Substitutions in a nanobody against a PadR family transcriptional regulator

The target was a PadR family transcriptional regulator from Oscillospiraceae, possibly a single domain of it: MAIDTFKKGSIEMLTLLIMRETDIYGYQLVHLLKERSKGIITVQEGSLYPLLYRMVDAGYISGRDETVETKFGRRRTRVVYYMEPKGILRLEQLEKEYYEVQEGIENVFRYSQEHRSESSGWTGG

The starting nanobody, numbered sequentially along its chain, was: EVQLVESGGGLVQPGGSLRLSCAASGFSIEYLNMSWVRQAPGKGLEWVSYIIGIDGDTNYADSVKGRFTISRDNSKNTLYLQMNSLRAEDTASYYCARKASARNRFGVWGQGTLVTVSS

Predicted starting complex, target first:
């Protein structure tokens, strides 16, 4: 549960990072997240589309229908997603917040390490 | 370094065929959308075709449908354009590119390969 919450908070940021470089289709995003994170970040399609819809509703990205041909010659409609200007600002905000949280976490770790070393002596050395 | 190198262009008679190749280095084409665009002498860029990463779904400009086929070989990291039934109006420099975002901020493009269709 805690790990899943942490991953969800990061997936929006990572999605915008990928969209900064290319328009993407939803299924393509699943593979790119896994490939780019070397397998650490994985998202099921069932979880991804609600996120994409929320990002569209917020104005960070947009969807456009495209008619494409499958490798077997059949036509189908797919939704391509692309980043909006508001999404660029959102990404900057998310990156700033991410690094601020990381800095805070590291400060807590360092405090614990420093005071663990000092408190390991019984006389308060 | 990220690089795309086109090859396979040349002089061909109307009705002939050519296969263009685009070798990619510095990134994998398997998961990315790749495209062919062309520029006729003195004209603007014209989108020709793209292939979607993973699925391999494709799209073509109306001017080339039924005559051109985009494909890729992921093991060779190479994109192809098979051009059949060539016409004089297909004369252009052909470029492969990563299909850029709607903002077109960064397309990785090759230097192109010239196709001349002339009797």
């Amino acid at each position: 549960m805690a790990i899943d919450t942490f991953k969800k908070g990061s997936i929006e940021m990572l999605t915008l990072l990928i969209m900064r470089e290319t328009d993407i289709y939803g299924y393509q995003l699943v593979h790119l997240l896994k490939e780019r994170s070397k397998g650490i970040i994985t998202v099921q399609e069932g979880s991804l589309y609600p996120l994409l819809y929320r990002m569209v509703d917020a104005g960070y990205i947009s969807g456009r229908d495209e008619t494409v041909e499958t490798k077997f010659g059949r036509r189908r409609t797919r939704v391509v997603y692309y980043m909006e200007p508001k999404g660029i600002l959102r990404l900057e905000q998310l990156e700033k917040e991410y690094y601020e949280v990381q800095e805070g976490i590291e400060n807590v770790f360092r405090y614990s390490q420093e005071h663990r070393s000092e408190s390991s002596g019984w006389t308060g050395g | 370094e990220v690089q795309l190198v086109e090859s396979g262009g040349g002089l061909v008679q109307p009705g002939g065929s050519l296969r263009l190749s685009c070798a990619a280095s510095g990134f994998s084409i398997e998961y990315l959308n790749m495209s062919w665009v062309r520029q006729a002498p003195g004209k603007g860029l014209e989108w020709v075709s793209y292939i979607i990463g993973i699925d391999g779904d494709t799209n073509y400009a109306d001017s080339v449908k039924g005559r051109f086929t985009i494909s890729r070989d992921n093991s060779k990291n190479t994109l192809y354009l098979q051009m059949n039934s060539l016409r004089a109006e297909d004369t252009a420099s052909y470029y492969c590119a990563r299909k850029a975002s709607a903002r077109n901020r960064f397309g990785v493009w090759g230097q192109g390969t010239l196709v001349t269709v002339s009797s």

All structures and binding effects described here were predicted by computation, not measured.

The first trial changed Y to F at position 31, in CDR1, and this binder was expected to bind about as avidly as the parent sequence. F31 kept the backbone hydrogen bond to target Q28 and still lay against the helix at H31 and E35, though it lost touch with target L32. Binder K99 also lost a backbone hydrogen bond to target T22. The tyrosine hydroxyl seemed dispensable, but removing it brought no gain, so Y31 stayed.

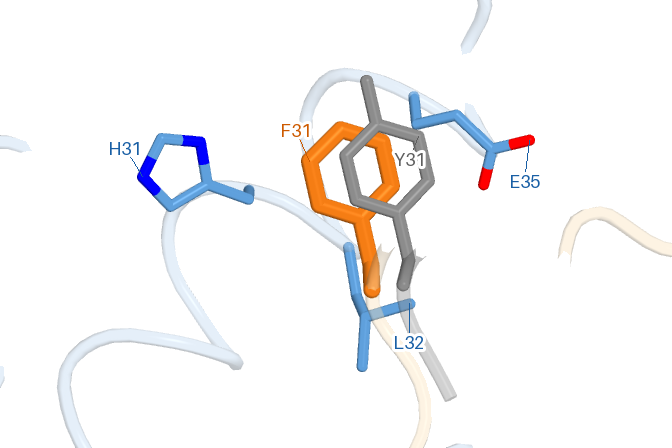
Y to F at position 31 near target H31, L32 and E35, with the old side chain gray, the new one orange and target residues blue. Dashes in these pictures mark polar contacts in a single prediction; the text counts only contacts that most of the models share.

Next came S to D at position 101, in CDR3, and predicted binding went down. The serine had rested against T22 in a target loop, whereas the aspartate variant could not be placed reliably. A negative charge near the target's acidic E21 and D23 may have been unwelcome. The substitution was dropped.

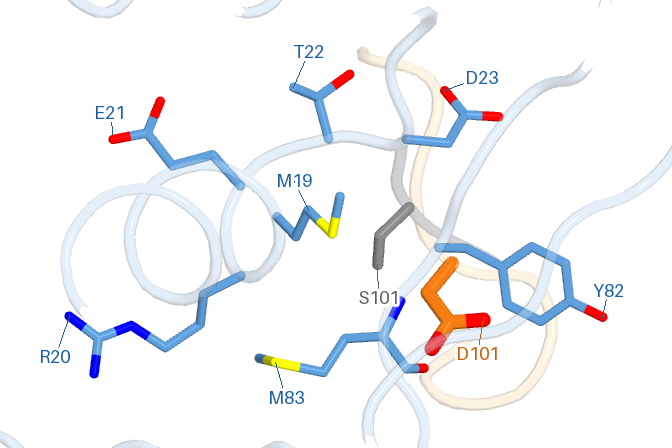
S to D at position 101, with target residues M19 to D23, Y82 and M83.

Changing A to G at position 102 left the binder's predicted potency about the same. The alanine had made no steady contact, while the glycine backbone hydrogen-bonded to target D23. Binder G53 also gained a hydrogen bond to target Y27, and binder S101 to the backbones of target M19 and M83. Glycine's greater flexibility may have offset these gains, and A102 was retained.

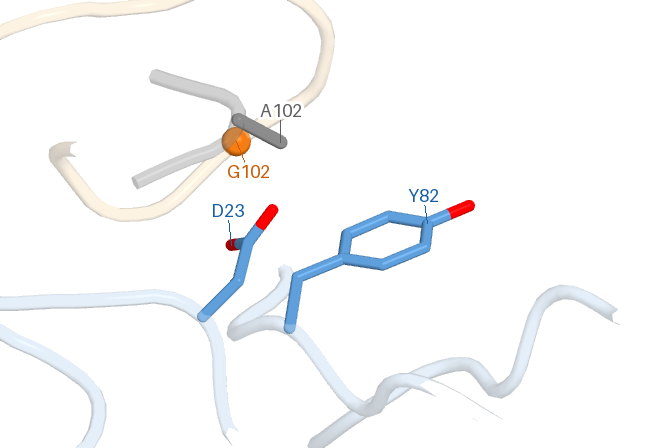
A to G at position 102, with target D23 and Y82.

With K to R at position 99, in CDR3, the binder was expected to bind more avidly than the parent sequence. The lysine had offered a backbone hydrogen bond to target T22 and sat near the like charge of R64. Arginine kept both features, but also packed against target D23 and formed salt bridges with D23 and E66. Binder L32 gained contact with target T22, and binder N33 another hydrogen bond to D23. The broad guanidinium group probably bridged the two acids in a way lysine could not. This variant became the parent sequence.

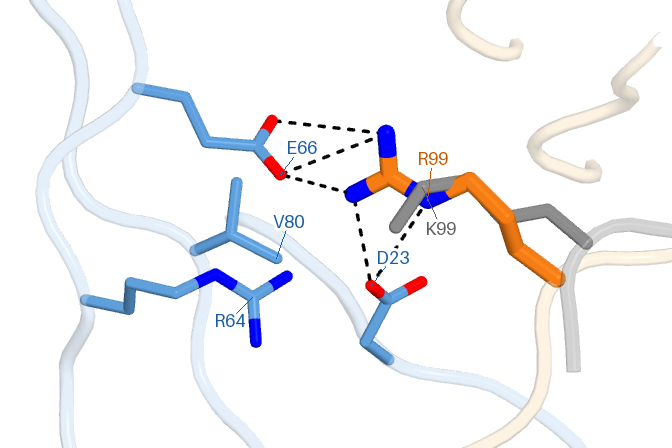
K to R at position 99, with target D23, R64, E66 and V80.

After R to F at position 99, predicted binding fell sharply, and no dependable pose emerged. An uncharged ring could not replace arginine's salt bridges to target D23 and E66, which suggested that this site needed positive charge more than bulk. R99 stayed.

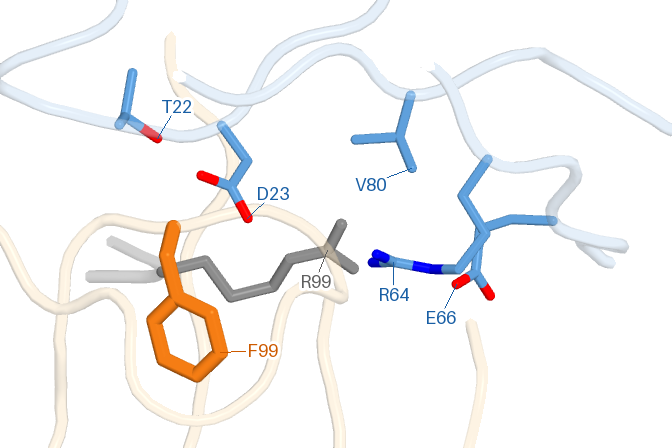
R to F at position 99, with target T22, D23, R64, E66 and V80.

Substituting D to W at position 57, in CDR2, made the binder far less potent in the prediction. The aspartate had lain along target strand residues V68, E69 and T70 and formed a salt bridge with R78. The tryptophan variant had no well-defined placement, plausibly because it removed that charge pairing and added a large ring. It was discarded.

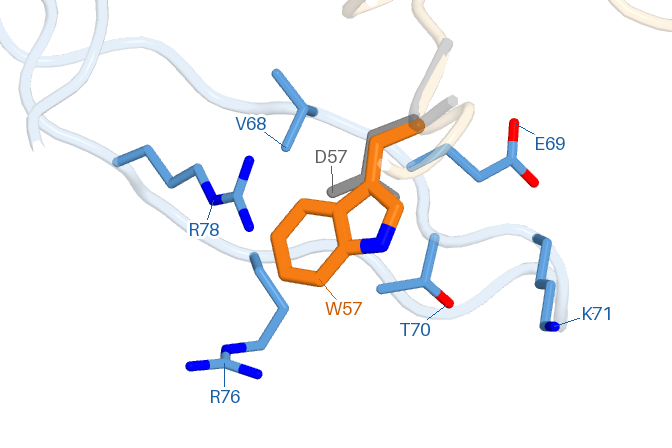
D to W at position 57, with target V68 to K71, R76 and R78.

The binder with Y to R at position 50, also in CDR2, was expected to bind less avidly than the parent sequence. Tyrosine had hydrogen-bonded to target E66 and packed against V68. Although arginine might in principle pair with E66, the modelled pose was uncertain. The combination of a flat ring and a hydroxyl apparently suited this strand better, and Y50 was kept.

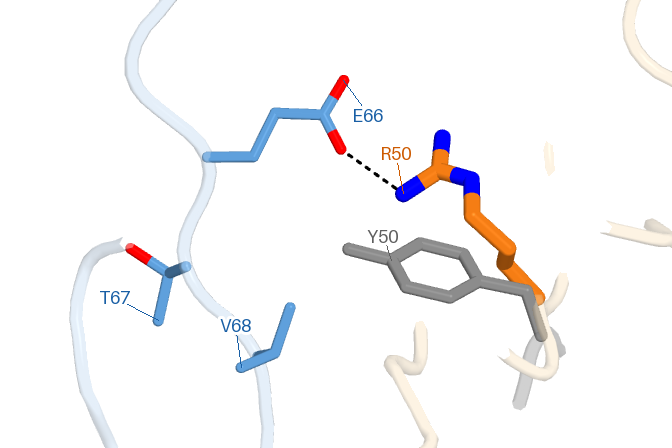
Y to R at position 50, with target E66, T67 and V68.

With R to K at position 103, in CDR3, predicted binding held steady. Both side chains lay against target Y82, so either long, basic residue seemed adequate there. The parent sequence kept its arginine.

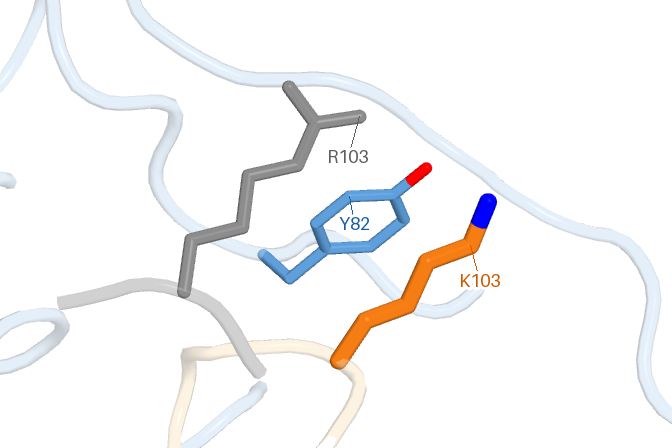
R to K at position 103 beside target Y82, with the old binder laid onto the new pose.

Changing S to G at position 101 rendered the binder more potent in the prediction. In the current parent sequence, serine hydrogen-bonded to the backbone of target M83, and glycine made that link through its own backbone instead. Losing the side chain may have let CDR3 settle closer to the strand, which would also fit the earlier result with the larger aspartate. G101 was carried forward alongside R99.

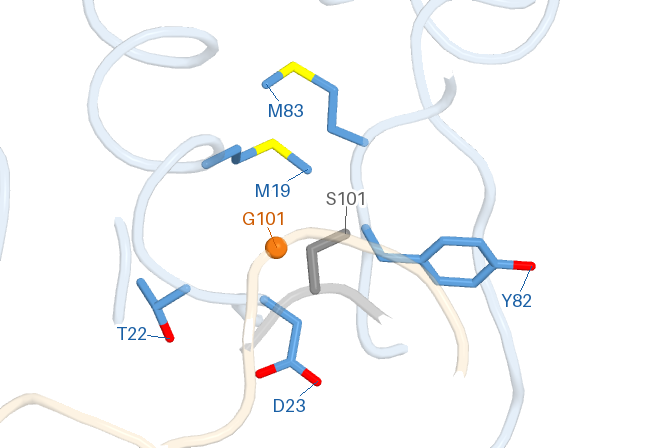
S to G at position 101, with target M19, T22, D23, Y82 and M83.

The binder with A to R at position 100 was expected to bind about as avidly as the parent sequence. Arginine preserved the backbone pairing with target D23 and added packing against R20, E21 and T22. Binder R98 and R99 gained hydrogen bonds to the target's E21 to D23 stretch, and R99 no longer sat close to target R64. The contacts did not explain why so many additions brought no benefit. A100 remained.

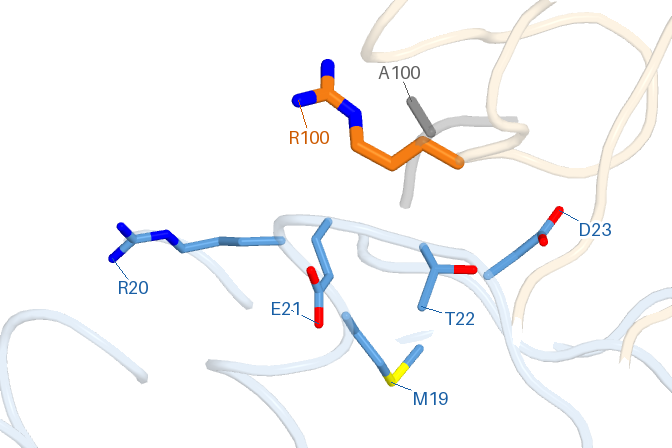
A to R at position 100, with target residues M19 to D23.

After G to R at position 101, predicted binding dropped steeply. Glycine had paired with the backbone of target M83, whereas the arginine variant found no reliable pose. With both charges faring poorly here, and glycine outdoing serine, lack of room was the simplest inference. G101 stayed.

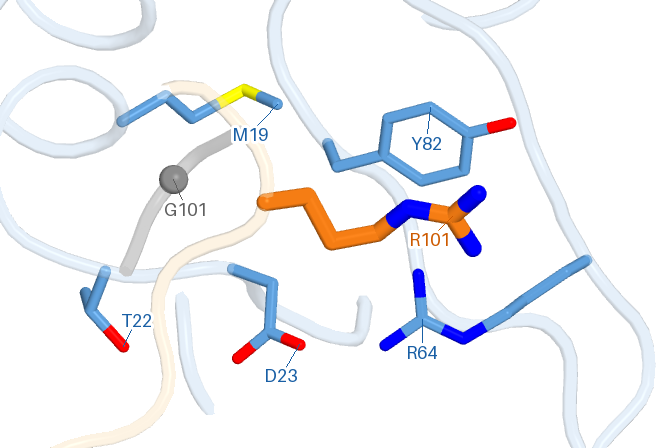
G to R at position 101, with the variant laid onto the earlier design's pose near target M19, T22, D23, R64 and Y82.

Substituting I to E at position 52, in CDR2, left the binder far less potent by prediction. Like isoleucine, glutamate packed against target Y25, and it added hydrogen bonds to Y27 and Q28. However, binder N33 lost both hydrogen bonds to target D23, binder L32 left target T22, and binder E30 came near the like charge of target E35. New hydrogen bonds from binder Y50 and R99 did not compensate. Burying a carboxylate at a site suited to a hydrophobic residue was probably costly, and the substitution was rejected.

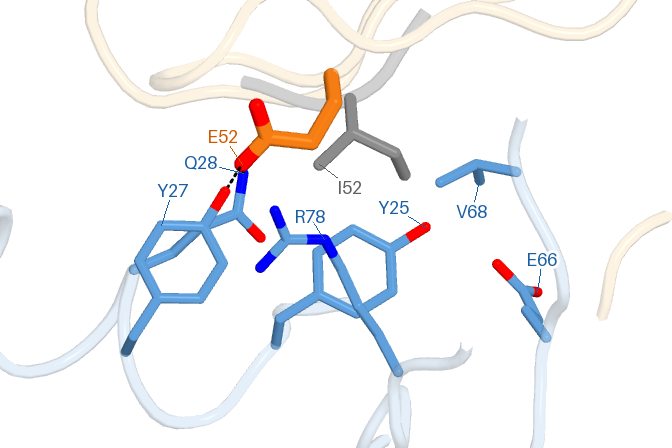
I to E at position 52, with target Y25, Y27, Q28, E66, V68 and R78.

With D to T at position 57, the binder was expected to bind far less avidly than the parent sequence. Aspartate had packed along target V68 to T70 and formed salt bridges with both R76 and R78. Threonine only grazed R78, and binder T58 lost its backbone hydrogen bond to target E69. Since a small neutral residue fared badly, as the large one had, the negative charge was probably what mattered. D57 was kept.

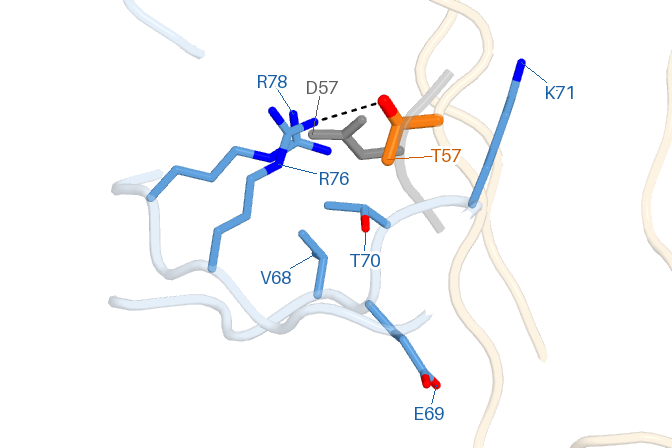
D to T at position 57, with target V68 to K71, R76 and R78.

On changing I to L at position 52, predicted binding rose greatly. Both isomers packed against target Y25. With leucine, binder D55 gained a backbone hydrogen bond to Y25, while binder D57 gave up its packing on target E69 and T70. These modest shifts did not fully explain so large a gain, although leucine's different branching may have seated CDR2 better while keeping the site hydrophobic. L52 joined the parent sequence.

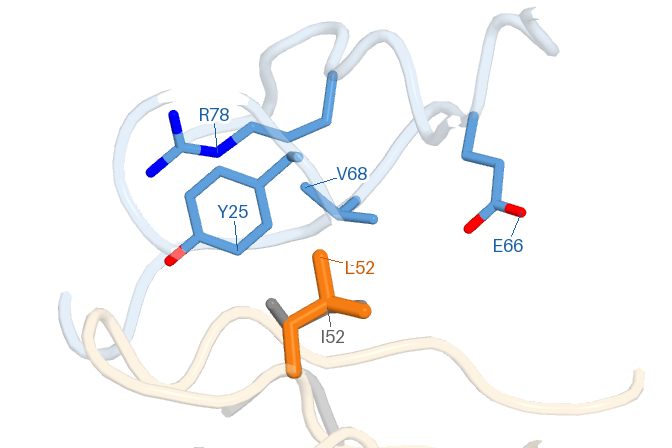
I to L at position 52, with target Y25, E66, V68 and R78.

Substituting D to Y at position 55, in CDR2, lowered the binder's predicted potency. Aspartate had packed against target Y25, hydrogen-bonded to it through both backbone and side chain, and formed salt bridges with R76 and R78. Tyrosine kept the backbone bond and packed on Y25, Y27 and R78, but the salt bridges vanished, as did the one between binder D57 and target R76. Extra packing apparently could not replace charge pairing, so D55 stayed.

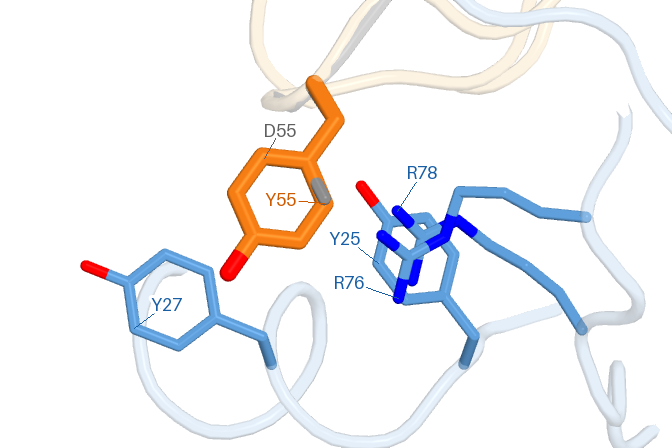
D to Y at position 55, with target Y25, Y27, R76 and R78.

The best design overall carried I to L at position 52, K to R at position 99 and S to G at position 101. It had a confidently modelled interface and was predicted to bind far better than the starting nanobody.

Its sequence was: EVQLVESGGGLVQPGGSLRLSCAASGFSIEYLNMSWVRQAPGKGLEWVSYILGIDGDTNYADSVKGRFTISRDNSKNTLYLQMNSLRAEDTASYYCARRAGARNRFGVWGQGTLVTVSS

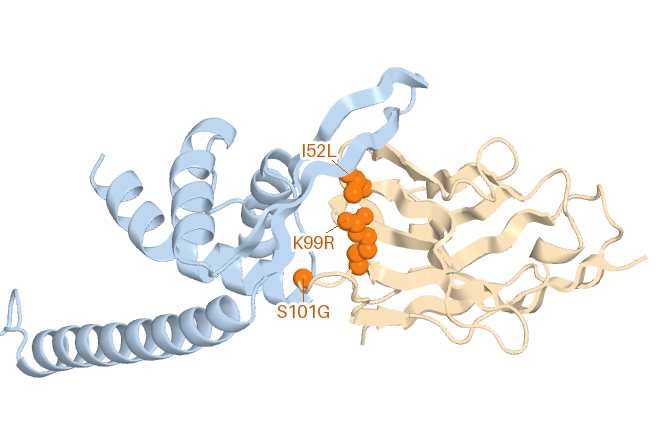
The whole final complex, with the target pale blue, the binder pale orange and the side chains that differ from the start as orange spheres.

The predictions favored a binder that matched two oppositely charged patches on the target: arginine at binder position 99 for target D23 and E66, and aspartates at binder positions 55 and 57 for target R76 and R78. They also favored leucine at 52 against target Y25, tyrosine at 50 against target E66 and V68, and glycine at 101 beside the target M83 backbone. Binder positions 31, 100, 102 and 103 tolerated the substitutions tried, without benefit. The changes to avoid were neutral replacements at 55, 57 or 99, glutamate at 52, arginine at 50 and bulky or charged side chains at 101.